User: Which surface of 2-iminobutanoate/2-iminopropanoate deaminase does this antibody Fv cover?

The target: MSSIIRKIINTSKAPAAIGPYSQAVVVDRTMYVSGQLGMDPASGQLVEGGVQAQTKQALVNMGEILKEAGCGYDSVVKTTVLLADMNDFVSVNDVYKTFFSSSFPARAAYQVAALPRGGLVEIEAVAVLGPLTEVS

The starting design: VH: QVQLQESGPGLVKPSQTLSLTCSFSGFSASSTNYAVGWIRQPSGKGLEWLAYIITEDYAYYNPSLKSRLTISKDTSKNQVSLKITSVTAADTAVYFCARIYDYTSDYWGQGTLVTVSS VL: DIQMTQSTSSLSASVGDRVTITCRASQRIGDELAWYQQKPGKAVKLLIYYASSLHSGVPSRFSGSGSGTDYTLTISSLQQEDFATYFCQQTLNLPWTFGQGTKLEIK

Advisor: It covers a patch of loops: one stretch from N10 to Y21, another from P41 to Q45, and the region around R117. Target residues carry no prefix, while H: and L: mark the antibody's heavy and light chains, each numbered sequentially rather than by an antibody scheme. All structures and effects on binding here are computed predictions, not laboratory measurements.

User: What happens with H:A35S, L:E32D and L:L92T together?

Advisor: H:A35 only grazes I18. L:E32 forms a salt bridge with R117 and hydrogen bonds to its backbone, while L:L92 lies against that arginine and shares a backbone hydrogen bond with it. The variant is predicted to bind far worse than the start. It has no reliable pose, so its new contacts are unknown. The shorter aspartate may struggle to reach R117, but any of the mutations could be responsible.

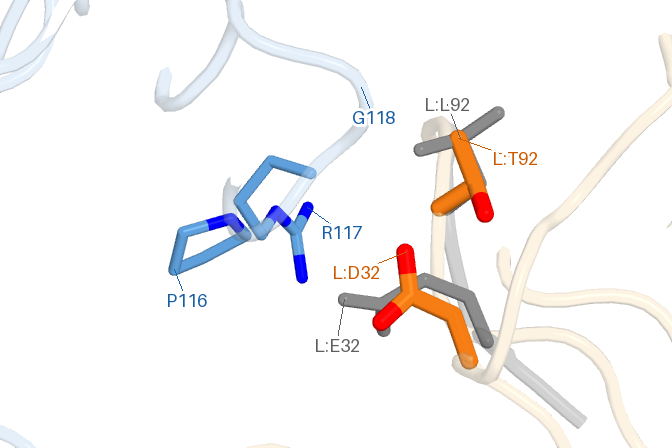
L:E32D and L:L92T beside P116, R117 and G118, with old side chains in gray, new ones in orange and target residues in blue. Throughout, dashed lines are the polar contacts of just the one model drawn; some don't hold up in repeat predictions, and the text doesn't count them.

User: How about H:Y101F, H:Y103R and L:L92N?

Advisor: In CDR-H3, H:Y101 rests on G19 and P20, and H:Y103 on I18 and R117. L:L92 meets R117 from CDR-L3. Predicted binding is greatly reduced, and the placement of the Fv is uncertain. An arginine next to R117 could be repelled, although this variant doesn't isolate that effect.

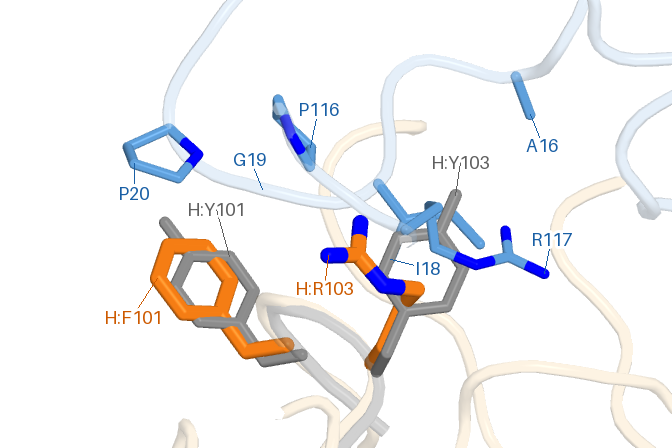
H:Y101F and H:Y103R with target residues I18, G19, P20 and R117.

User: And H:A35I with H:D57T?

Advisor: H:A35 sits just within reach of I18, and H:D57, in CDR-H2, touches and hydrogen bonds to S12. The pair comes out far behind in the prediction, with no dependable structure to inspect. Isoleucine might crowd a space suited to alanine, or threonine might lose the bond to S12.

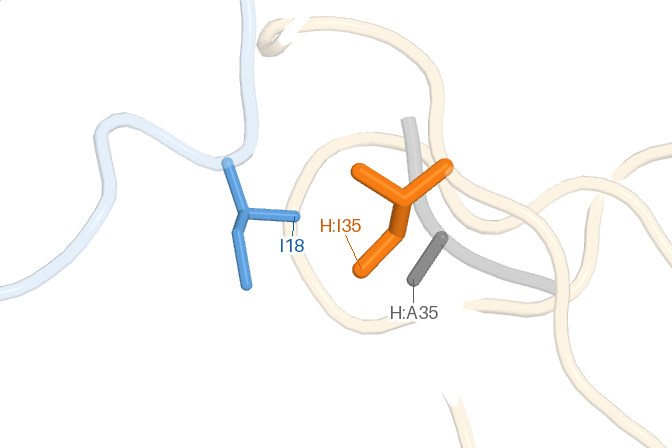
H:A35I next to the target's I18.

User: What does L:E32Y do alone?

Advisor: It replaces the CDR-L1 glutamate that pairs with the charge of R117. The predicted effect is negative. Tyrosine still leans on R117 and hydrogen bonds to its backbone, but the salt bridge is gone, which suggests that the negative charge itself contributes.

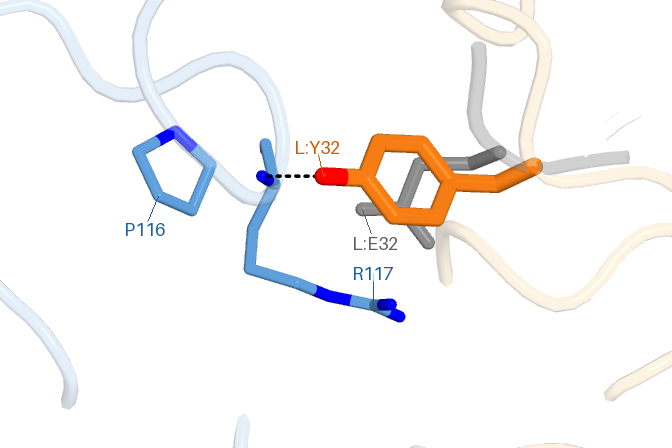
L:E32Y near P116 and R117 of the target.

User: What about H:Y103L?

Advisor: The tyrosine being replaced lies against I18 and R117. With leucine, the Fv is predicted to bind more weakly, and its pose is too uncertain to read. Hydrophobicity alone seems insufficient here. A flat aromatic ring can cover both an aliphatic side chain and an arginine in a way that a branched leucine may not.

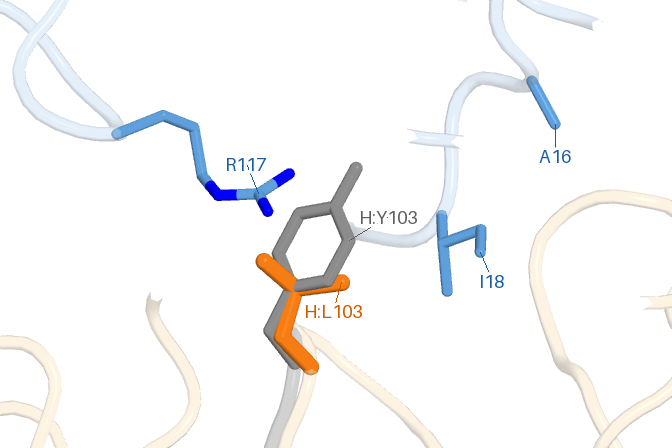
H:Y103L among target residues A16, I18 and R117.

User: And H:Y103G at the same position?

Advisor: This removes the side chain touching I18 and R117 altogether. The variant is predicted to bind much worse than the start, a larger loss than with leucine. No trustworthy pose emerges, but the trend fits a need to fill this space, and glycine may also loosen the loop.

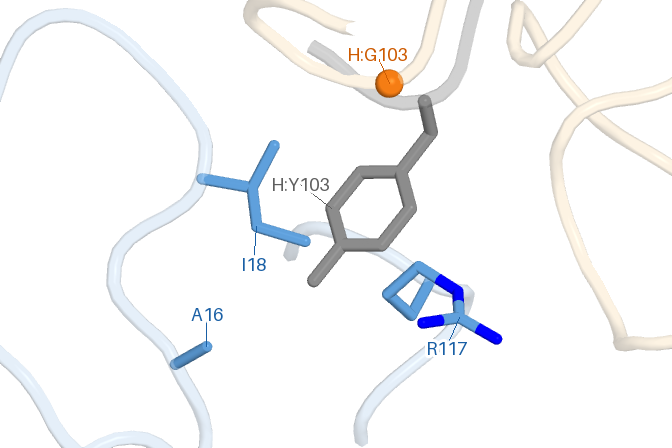
H:Y103G with A16, I18 and R117 of the target.

User: How does L:N93H fare?

Advisor: L:N93, in CDR-L3, only brushes Q45. Predicted binding is essentially unchanged, so the start remains the best design so far. Histidine is just as marginal a partner for Q45, probably leaving little to gain or lose in this swap.

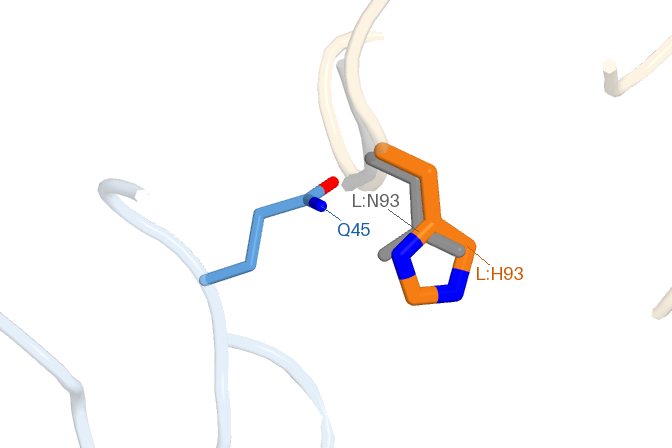
L:N93H beside the target's Q45.

User: What if H:Y58L, H:Y60R and L:L92G are combined?

Advisor: H:Y58 covers S12, P15 and A16 and hydrogen bonds to the backbone of T11, S12, A14 and A16. Its CDR-H2 neighbour H:Y60 bonds to the P41 backbone and rests on S43 and G44, while L:L92 contacts R117. The predicted effect is strongly negative, and the Fv cannot be placed with confidence. Disturbing every part of the patch at once is a plausible cause, but the individual costs can't be separated.

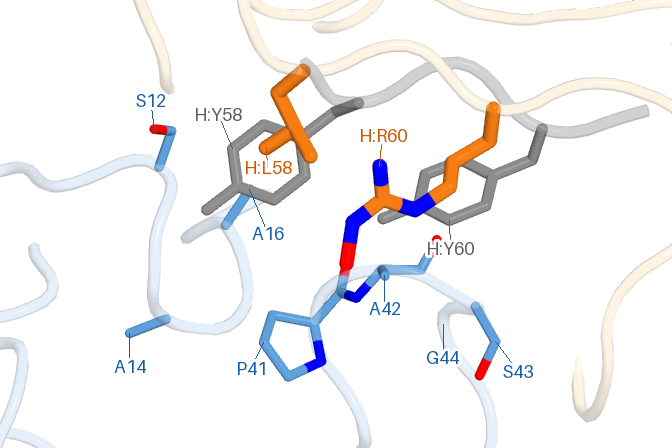
H:Y58L and H:Y60R with target residues S12, A14, A16 and P41 through G44.

User: What does L:T91A change?

Advisor: L:T91, in CDR-L3, makes a backbone hydrogen bond with R117. The variant comes out about level in the prediction and isn't kept. Alanine preserves that bond, so the threonine side chain appears to add little.

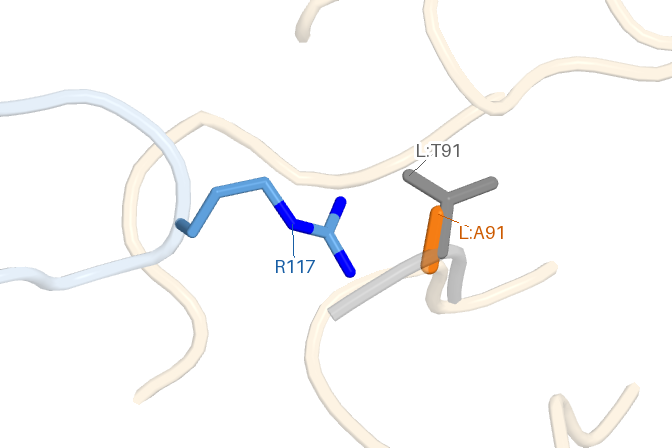
L:T91A next to R117 of the target.

User: And H:Y101H?

Advisor: The tyrosine sits against G19 and P20. With histidine, the Fv is predicted to bind about as well, and the start stays in place. The new ring touches the same residues, while elsewhere H:Y58 loses its packing against P15. A smaller flat ring apparently serves on this glycine and proline surface.

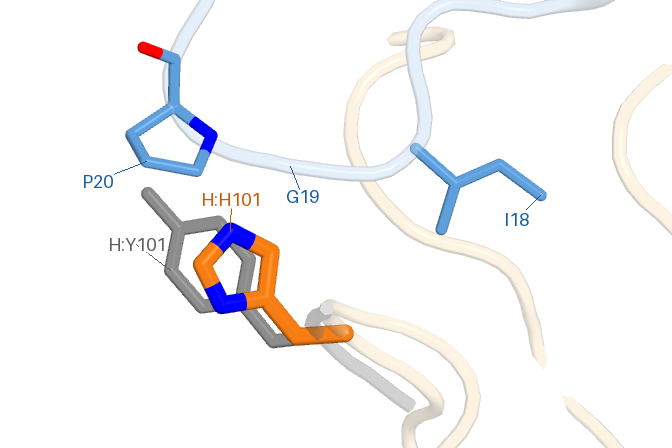
H:Y101H alongside target residues I18, G19 and P20.

User: How about H:Y101L with H:Y103P?

Advisor: These remove the CDR-H3 rings that cover G19 and P20 on one side and I18 and R117 on the other. Predicted binding is sharply reduced, with no credible pose. Lost ring packing could explain it, as could proline's constraint on the loop backbone.

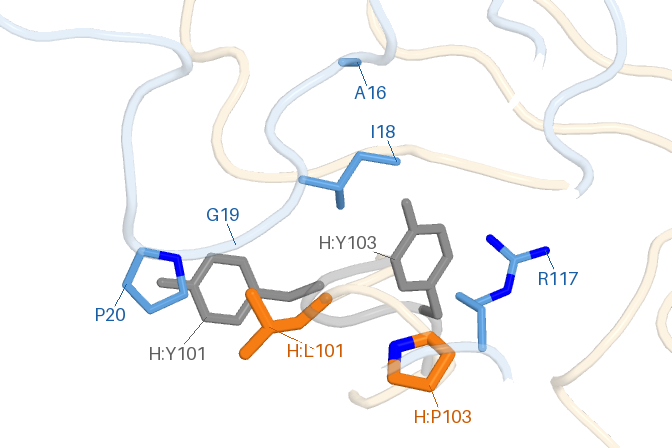
H:Y101L and H:Y103P near I18, G19, P20 and R117 of the target.

User: What happens with H:Y60F, H:Y101F and H:D102Y?

Advisor: H:Y60 bonds to the P41 backbone and lies on S43 and G44, H:Y101 covers G19 and P20, and H:D102 only skims I18, G19 and P20. The variant comes out behind in the prediction. Both phenylalanines keep their packing and H:Y102 settles against G19, but the hydrogen bond to P41 disappears with the H:Y60 hydroxyl. That loss may be the cost, though the added bulk or missing charge at H:102 could also matter.

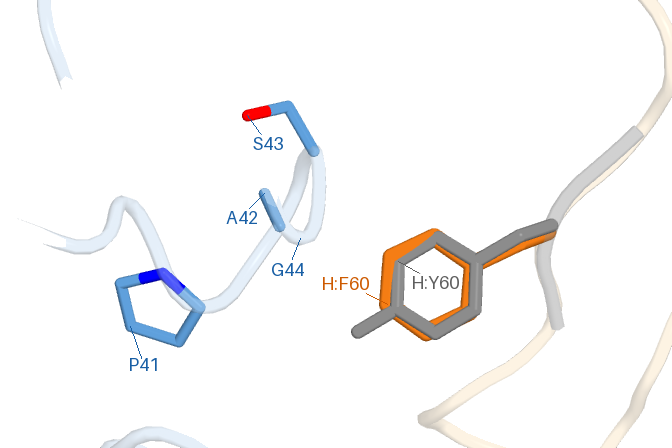
H:Y60F beside target residues P41, A42, S43 and G44.

User: And H:Y101F by itself?

Advisor: This takes only the hydroxyl off the ring that meets G19 and P20. The variant is predicted to bind better and becomes the best design so far. Phenylalanine touches the same residues, so the contacts don't explain the gain. Perhaps a less polar ring suits this surface better than tyrosine or histidine does. The earlier losses in variants containing H:Y101F therefore probably stem from the accompanying mutations.

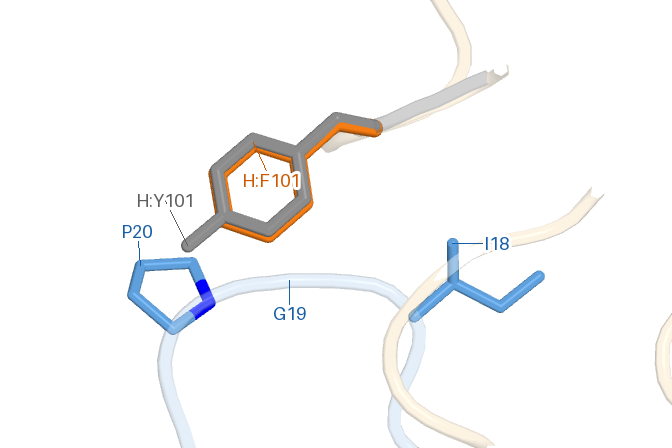
H:Y101F with the target's I18, G19 and P20.

User: On that design, what do H:Y58Q and L:N93K do?

Advisor: In this background, H:Y58 lies on S12, P15 and A16 and hydrogen bonds to the A14 backbone, while L:N93 hardly reaches Q45. The variant is predicted to bind far more tightly, so both mutations join H:Y101F in the best design so far. H:Q58 bonds to the backbone of S12 and A14 and stays against S12, giving up the packing on P15 and A16. L:K93 still only grazes Q45. A flexible amide may match this loop's exposed backbone better than a bulky ring, but lysine could contribute through longer-range electrostatics, and neither mutation is tested alone.

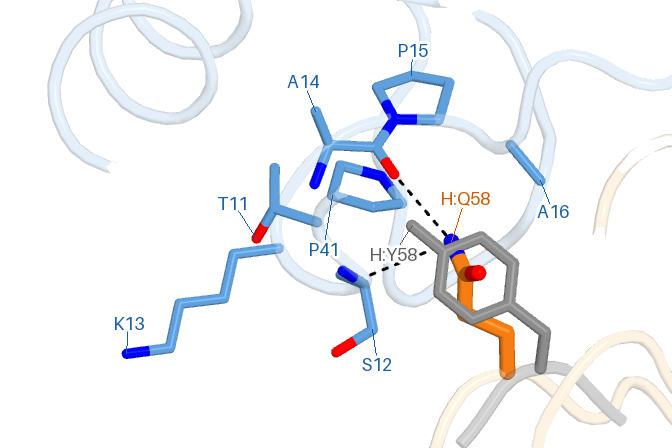
H:Y58Q by the target loop from T11 to A16, with P41 also drawn.

User: What about adding H:I54V, L:D31N and L:T91D?

Advisor: H:I54, in CDR-H2, rests on A16 and I18. L:D31, in CDR-L1, has no consistent contact with the target, and L:T91 has its backbone hydrogen bond with R117. Predicted binding is improved over the best design so far, and all three are kept. H:V54 retains the same packing partners, L:N31 still makes no lasting contact, and L:D91 keeps the backbone bond while adding a salt bridge to R117. That charge pair is a plausible reason and fits the neutral result for alanine there, but its effect can't be separated from the other two mutations.

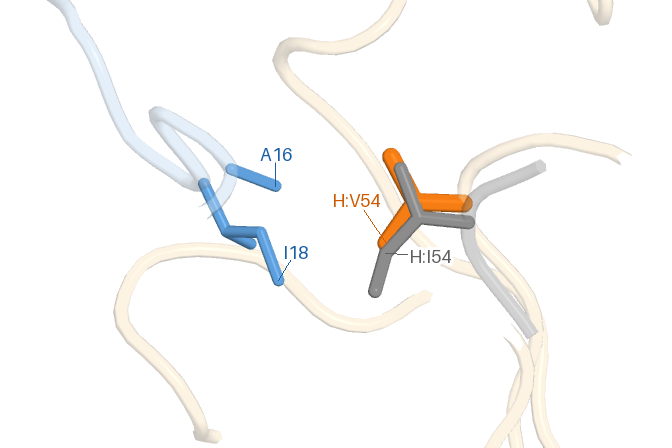
H:I54V next to target residues A16 and I18.

User: Which design is best overall?

Advisor: It carries H:I54V, H:Y58Q, H:Y101F, L:D31N, L:T91D and L:N93K. It is predicted to bind far better than the start, and its interface is modelled with confidence.

Its sequence: VH: QVQLQESGPGLVKPSQTLSLTCSFSGFSASSTNYAVGWIRQPSGKGLEWLAYIVTEDQAYYNPSLKSRLTISKDTSKNQVSLKITSVTAADTAVYFCARIFDYTSDYWGQGTLVTVSS VL: DIQMTQSTSSLSASVGDRVTITCRASQRIGNELAWYQQKPGKAVKLLIYYASSLHSGVPSRFSGSGSGTDYTLTISSLQQEDFATYFCQQDLKLPWTFGQGTKLEIK

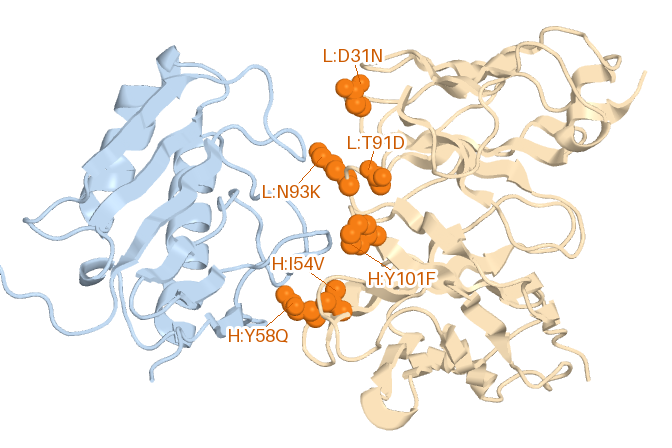
The whole final complex, with the target in pale blue, the binder in pale orange and the side chains that differ from the start as orange spheres.

User: So what does this target want from a binder?

Advisor: The predictions favor negative charge around R117, supplied by L:E32 and L:D91, with L:L92 and H:Y103 pressed against the arginine. On the nonpolar stretch from A16 to P20, they favor tyrosine at H:103 and a flat ring at H:101, where phenylalanine does best among those tried. An aliphatic side chain at H:54 covers A16 and I18.

Much of the remaining interface is exposed target backbone, met by polar groups. H:N33 bonds to A17, G19 and Y21, H:Q58 to S12 and A14, and H:Y60 to P41. H:T32 on N10 and L:L94 on Q45 complete the modelled interface, though they, like H:N33, are never varied.

The predictions argue most directly against replacing H:Y103 with leucine or glycine and against trading the charge of L:E32 for tyrosine. With less certainty, because these mutations appear only in combinations, they also discourage placing a positive charge beside R117, removing the H:Y60 hydroxyl, enlarging H:A35, or exchanging L:L92 for a small or polar residue.